Fitting a nanobody to a bacterial DUF2087 domain-containing protein

This site on a bacterial DUF2087 domain-containing protein mixes acidic, basic and hydrophobic side chains. A binder has to cover nonpolar surface while finding partners for the polar groups it shields from water.

Target sequence: MSKDVIRLTIPDVSDFAKHLRRAFAQAPGHVEMLNHVARAAGYRNFQHLRQQNPPSPEIDHKRIARAARYFDAQARWQSWPTKRGVRELCLWVIWARLPSRTYFSEREISAVIDEHCVFRDAAQIRRSLIEMGLLRRNRDGSDYQRVETAMDPHGAALMSLLAERQKAQENP

Starting nanobody: QVQLQESGGGLVQAGGSLRLSCAVSGITSKRNGFYWYRQAPGKQRELVAIILQDESNFYADSAKGRFTISRDNTKNTVYLQMDNLKPEDTAVYYCNASKGFKSYWGQGTQVTVSS

A model of the two together, with the target as the first chain:
């Protein structure tokens, strides 16, 4: 006889604890139940679990969905959005696709950017990435490098959406 | 899963030629752009050539006129023909492509050009 290992993902520990309390005739209070859940998961208490798992930033799903419309099925950027909040998300996607620790001439980085765009305006894209602090050029403009930094959470969410969309297209 | 495998490197005298190959699996060469990069010891990686999905090409200044990037979609393979090689071309050459937002690199092939 073998035992099946079943994986369970709990999207909301607080909601899970609330539902679990309903299984008992005399359940502990909500905070106490949270501590029981945290200890069962291997943490000292709920405060420890929360410290080790900080909450994600609030995600503006409407802005992400709007930005995603600017990418085709192959995740190439199709056109320049007029709304800056949307445009900046698209620029983060381009930034993520630039190789790190690589020196580029202006022509070279423009060619890499063009690979990921349907439209051809690498000059505006380079300029915008520099203004956002995501691309650096030397003082005479002869060398460009990607700035290594933490990706904006909304940009990361957009990339995840585009990746899932592209995967779905490959496996209908 | 995407895999890129370079081959064709070796030792060659200055003025000679080599043809590098990049065998591709997990993505089709027809639907993707491909890059050749190189890295000499102690230096940062630099672009050599790009072949785009629409067959258009880009060459770094160091490669123009001497190197030719191409693909054979029936073999799912990308090539770099390198002619008139110079000692400055000595490096490990890497094939690179993206699928989704993951970047895939081969393990590289050594090219050594003796004077």

All structures and outcomes here are computed from models of the interface, not measured. Numbering is sequential along each chain, not by an antibody scheme. Residues belong to the nanobody unless marked as the target's. Each trial edits the parent sequence, the best design so far, and an edit is kept only where stated.

1. Problem: F101 in CDR3 packs against target A75, V93, R97, M159, L162 and A163. What does F101D do? Solution: It comes out far behind in the prediction, with no reliable pose. Burying a charge in this largely hydrophobic patch is probably costly.

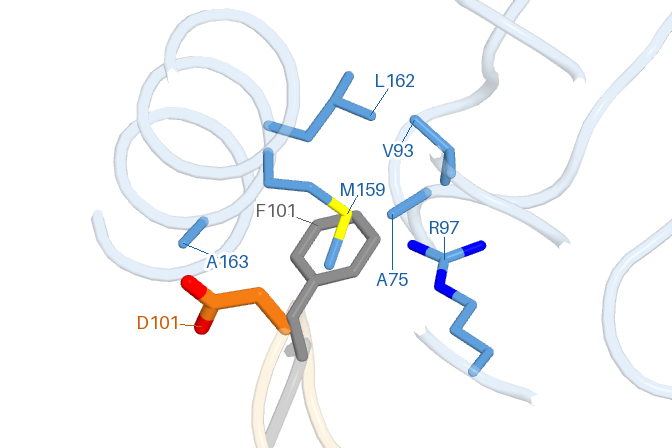
F101D, with the old side chain gray, the new one orange, and target A75, V93, R97, M159, L162 and A163 blue. Throughout, dashed lines are the polar contacts of just the one model drawn; only those that persist from model to model count as bonds in the text.

2. Problem: The backbone of G33 in CDR1 hydrogen-bonds to target E115. How does G33I fare? Solution: Predicted binding is much weaker, and the nanobody's placement is uncertain. There may be no room for a branched side chain.

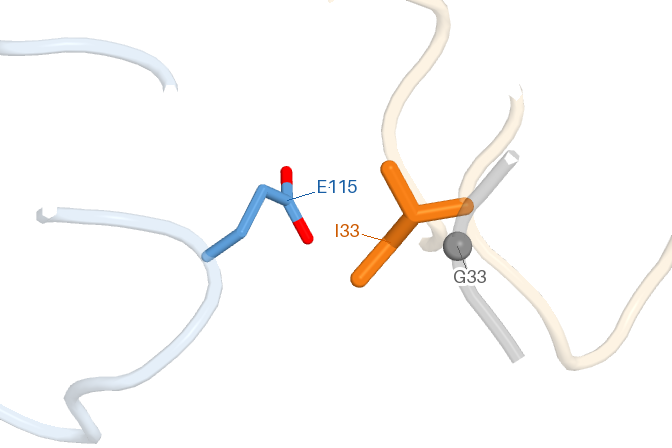
G33I beside target E115.

3. Problem: Q53 in CDR2 only grazes target R76. What follows from Q53I? Solution: It comes out behind in the prediction. I53 makes no lasting contact, and Q44 loses its hydrogen bond to target Y103, though R45 gains packing on target T102. These polar surroundings may suit isoleucine poorly.

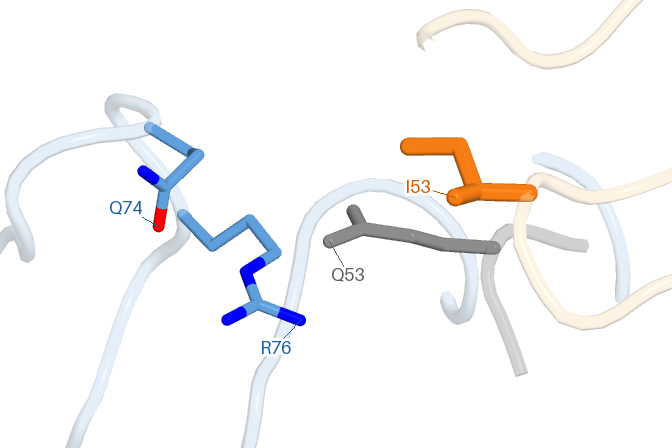
Q53I with target Q74 and R76.

4. Problem: I50 in CDR2 rests on target A111. What happens with I50V? Solution: It is predicted to bind more weakly, without a dependable pose. Valine, one carbon smaller, may leave a gap.

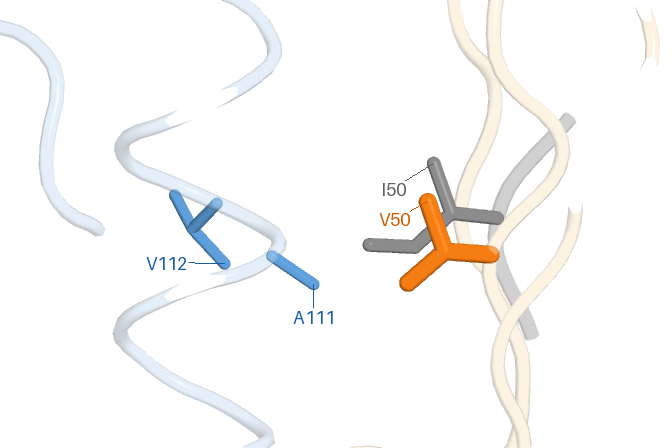
I50V with target A111 and V112.

5. Problem: F101Y adds a hydroxyl to the ring lying against target V93, M159 and L162. What is the effect? Solution: The design falls far behind in the prediction and cannot be placed confidently. The hydroxyl may crowd the patch or lack a hydrogen-bond partner.

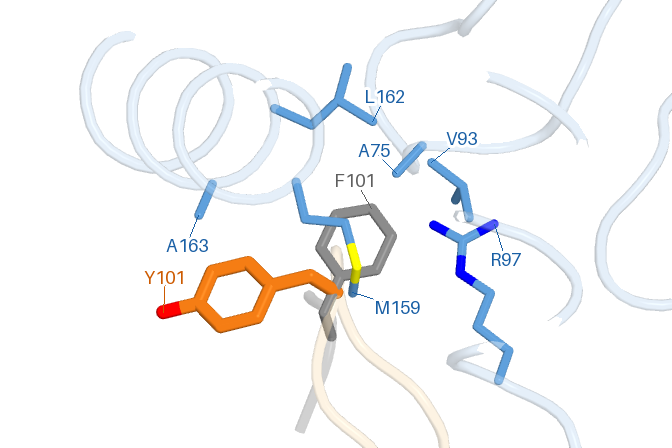
F101Y among target A75, V93, R97, M159, L162 and A163.

6. Problem: F58 in CDR2 lies against target R107, E108 and A111. How does F58N fare? Solution: Predicted binding is far weaker, with no trustworthy pose. A small amide probably cannot replace the ring's broad packing surface.

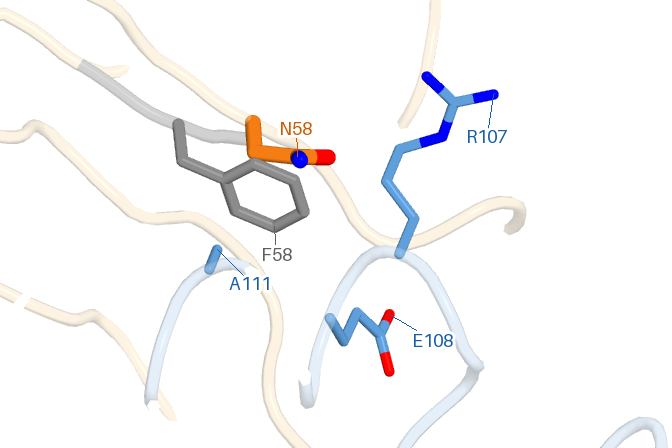
F58N with target R107, E108 and A111.

7. Problem: F58D puts an acid where that ring meets target R107, E108 and A111. What results? Solution: It comes out far behind in the prediction, its pose uncertain. Lost packing and repulsion from target E108 may outweigh any attraction to target R107.

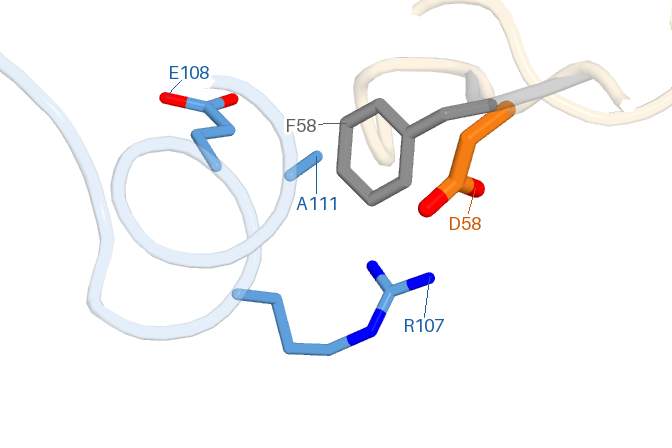
F58D laid onto the earlier pose, with target R107, E108 and A111.

8. Problem: Q53R replaces the glutamine that brushes target R76. What does a positive charge do here? Solution: The design comes out ahead in the prediction and becomes the parent sequence. R53 packs against target E115 and forms a salt bridge with it, which probably outweighs the like charge of target R76 nearby. The pose also shifts, moving Q44's hydrogen bond from target Y103 to target R101.

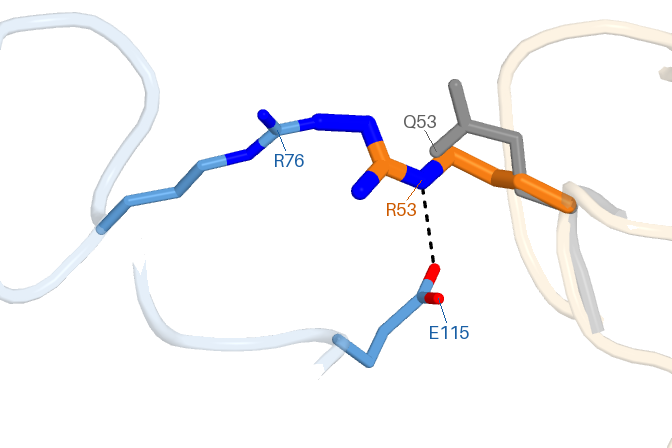
Q53R with target R76 and E115, the old binder laid onto the new pose.

9. Problem: S56 in CDR2 has no stable contact with the target. What does S56G do? Solution: It is predicted to bind much more tightly and is kept. G56 makes no stable contact either, but the pose shifts: framework Y37 settles against target P99, T102 and F104, while some Q44, L47 and L52 contacts go. Glycine may permit a loop shape that seats the nanobody better.

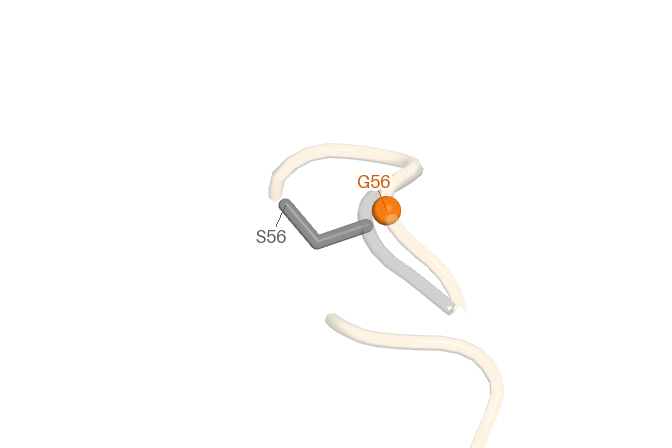
S56G, the old binder laid onto the new pose, with no target residue near enough to draw.

10. Problem: S103 in CDR3 makes no lasting target contact. How does S103F fare? Solution: It comes out behind in the prediction. The new ring packs against target R97, L98 and P99, and other contacts appear, but G100 loses its backbone hydrogen bond to target R97, and R45 its packing on target T102. The added bulk may displace more useful interactions.

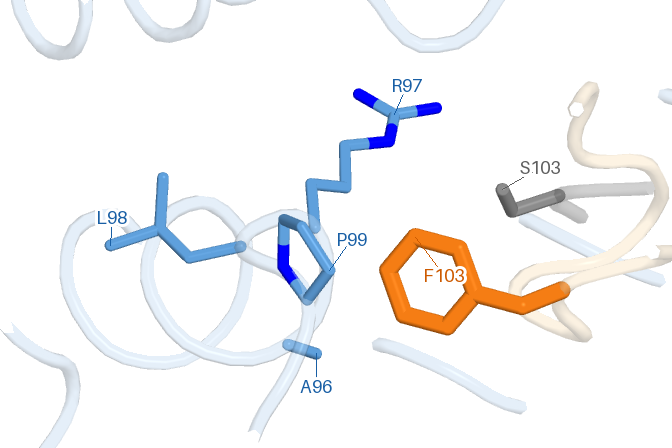
S103F with target A96, R97, L98 and P99.

11. Problem: K99 in CDR3 now only just reaches target E170. What follows from K99D? Solution: Predicted binding is much weaker. D99 holds no contact, and F101 trades target V93 and R97 for target A163 and Q166. Repulsion from target E170 may push the loop out of position.

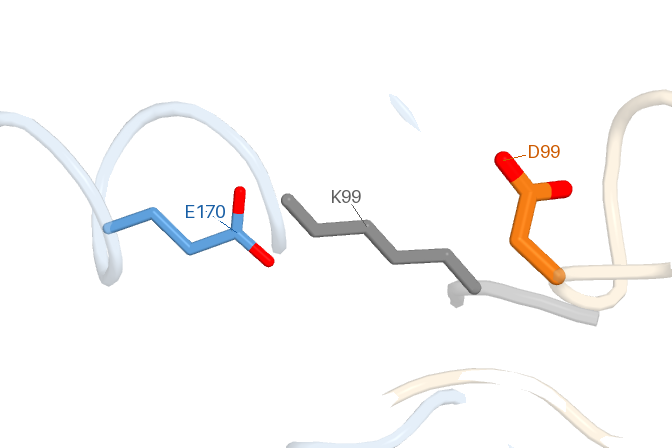
K99D beside target E170.

12. Problem: F58T puts threonine in place of the ring covering target R107, E108 and A111. What happens? Solution: It lands far behind in the prediction. T58 reaches only target R107, and I50 loses target A111. New polar contacts elsewhere apparently cannot replace that packing.

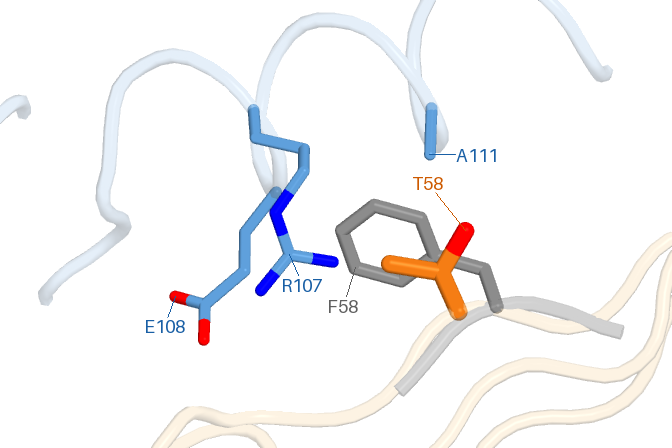
F58T with target R107, E108 and A111.

13. Problem: E55 in CDR2 has no consistent partner on the target. What does E55G do? Solution: It is predicted to bind more tightly and joins the parent sequence. G55 also has no partner, but R53 gains packing on target E115. A freer or less acidic loop may help position the arginine.

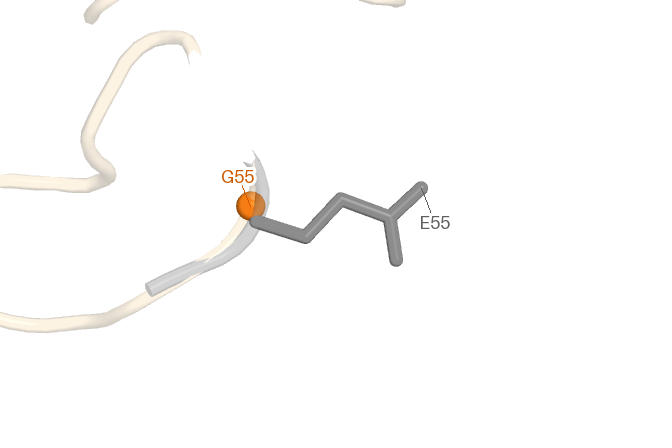
E55G, with no target residue near enough to draw.

14. Problem: F101 now sits against target F71, A75, V93, R97 and L162. What results from F101G? Solution: It comes out far behind in the prediction, with no reliable placement. Removing the side chain probably leaves the hydrophobic patch unfilled.

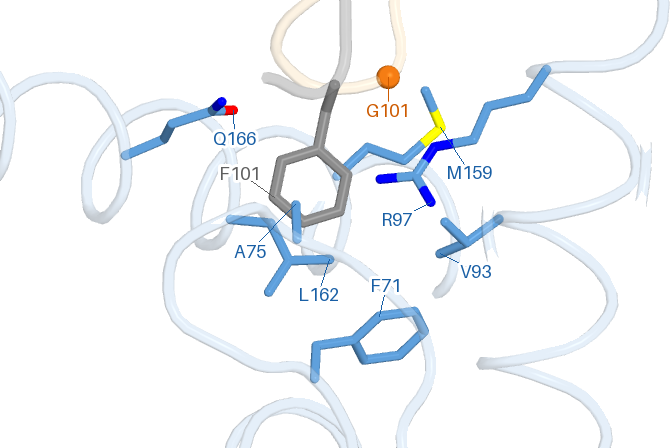
F101G among target F71, A75, V93, R97, M159, L162 and Q166.

15. Problem: L52 in CDR2 leans on target E115. How does L52K fare? Solution: It comes out about level in the prediction and is not kept. K52 packs on target E115 without a salt bridge, while R53 loses its packing there. The positive side chains may compete for the same acid.

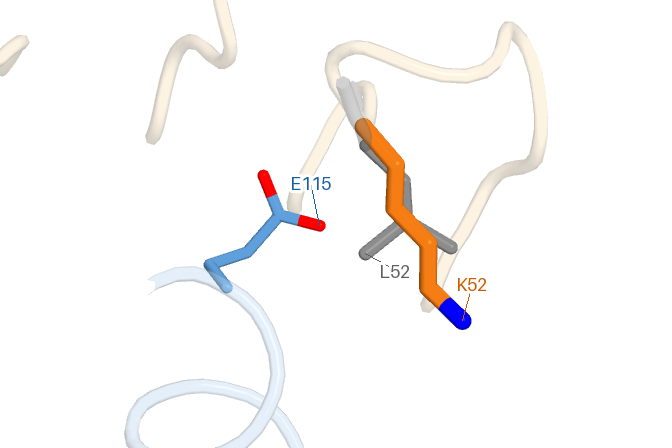
L52K beside target E115.

16. Problem: R53 hydrogen-bonds to the backbone of target Q74 and E115 and packs against target R76 and E115. What does R53I do? Solution: It is predicted to bind far more weakly. I53 merely grazes target E115, and R45 and W105 lose packing on target T102 and P99, respectively. The loss of arginine's reach and hydrogen-bond donors is the likely cause.

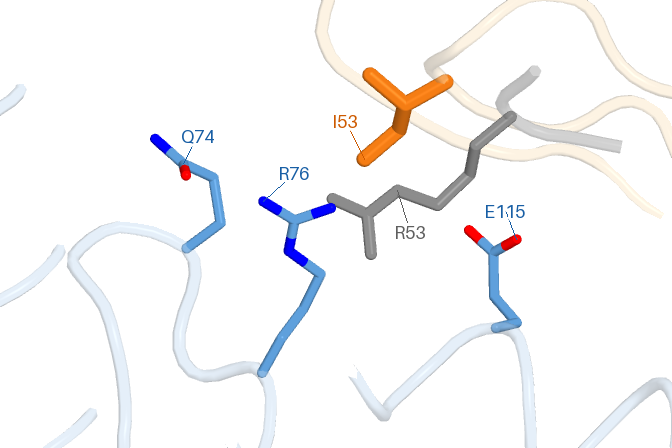
R53I with target Q74, R76 and E115.

17. Problem: G56 holds no steady contact with the target. What follows from G56R? Solution: It falls far behind in the prediction. R56 reaches target A111, but the pose shifts and Y37 leaves target P99, T102 and F104. This suggests that glycine's value lies in the seating it allows.

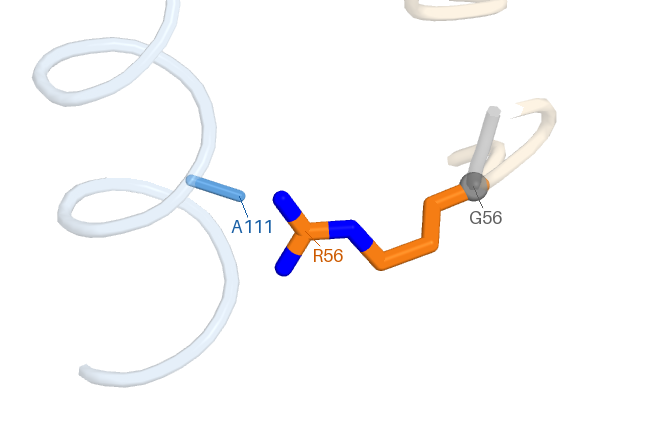
G56R with target A111, the old binder laid onto the new pose.

18. Problem: F101I puts a branched side chain where the ring meets target F71, A75, V93, R97 and L162. What happens? Solution: Predicted binding is about unchanged, and the parent sequence stays. I101 packs against target A75, R97, M159, L162 and A163, and its backbone hydrogen-bonds to target Q166, while R45 and R53 lose hydrogen bonds. Nonpolar bulk seems to matter more here than aromaticity.

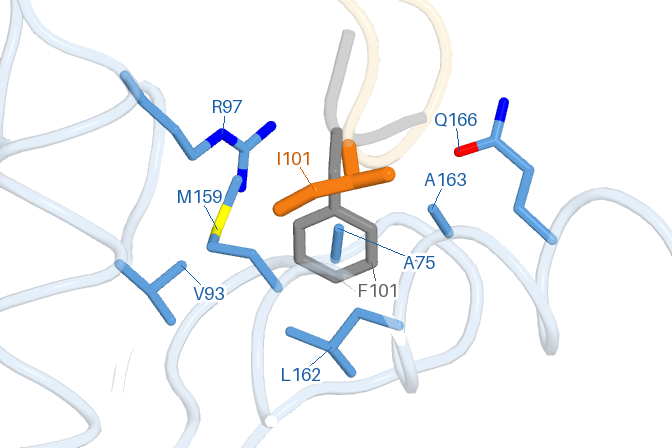
F101I among target A75, V93, R97, M159, L162, A163 and Q166.

The best design overall carries Q53R+E55G+S56G. It has a confidently modelled interface and is predicted to bind much more tightly than the start.

Final nanobody: QVQLQESGGGLVQAGGSLRLSCAVSGITSKRNGFYWYRQAPGKQRELVAIILRDGGNFYADSAKGRFTISRDNTKNTVYLQMDNLKPEDTAVYYCNASKGFKSYWGQGTQVTVSS

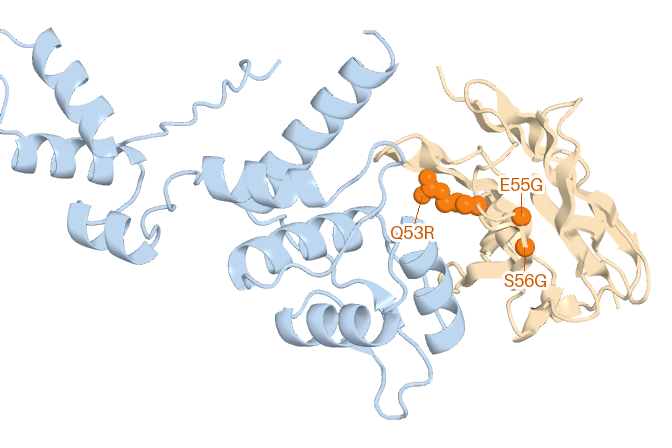
The final complex, with the target pale blue, the nanobody pale orange and the side chains that differ from the start as orange spheres.

Against this target, the predictions favor a bulky nonpolar residue at nanobody position 101, phenylalanine or isoleucine, on the patch around target A75, R97 and L162. Aspartate, tyrosine and glycine fare badly there. They favor phenylalanine over small polar residues at 58, across target R107, E108 and A111, and isoleucine over valine at 50. Arginine suits position 53, where it reaches target E115, and glycine suits 55 and 56, probably by shaping CDR2.

The framework also carries the modelled interface, although no trial edits it. Y37, Q44, R45, L47 and W105 line the target loop from P99 to F104, and D61 forms a salt bridge with target R107.

The predictions argue against isoleucine at 33 or 53, aspartate at 99, arginine at 56 and phenylalanine at 103. The last two suggest avoiding bulk that gains new contacts at the expense of the existing fit.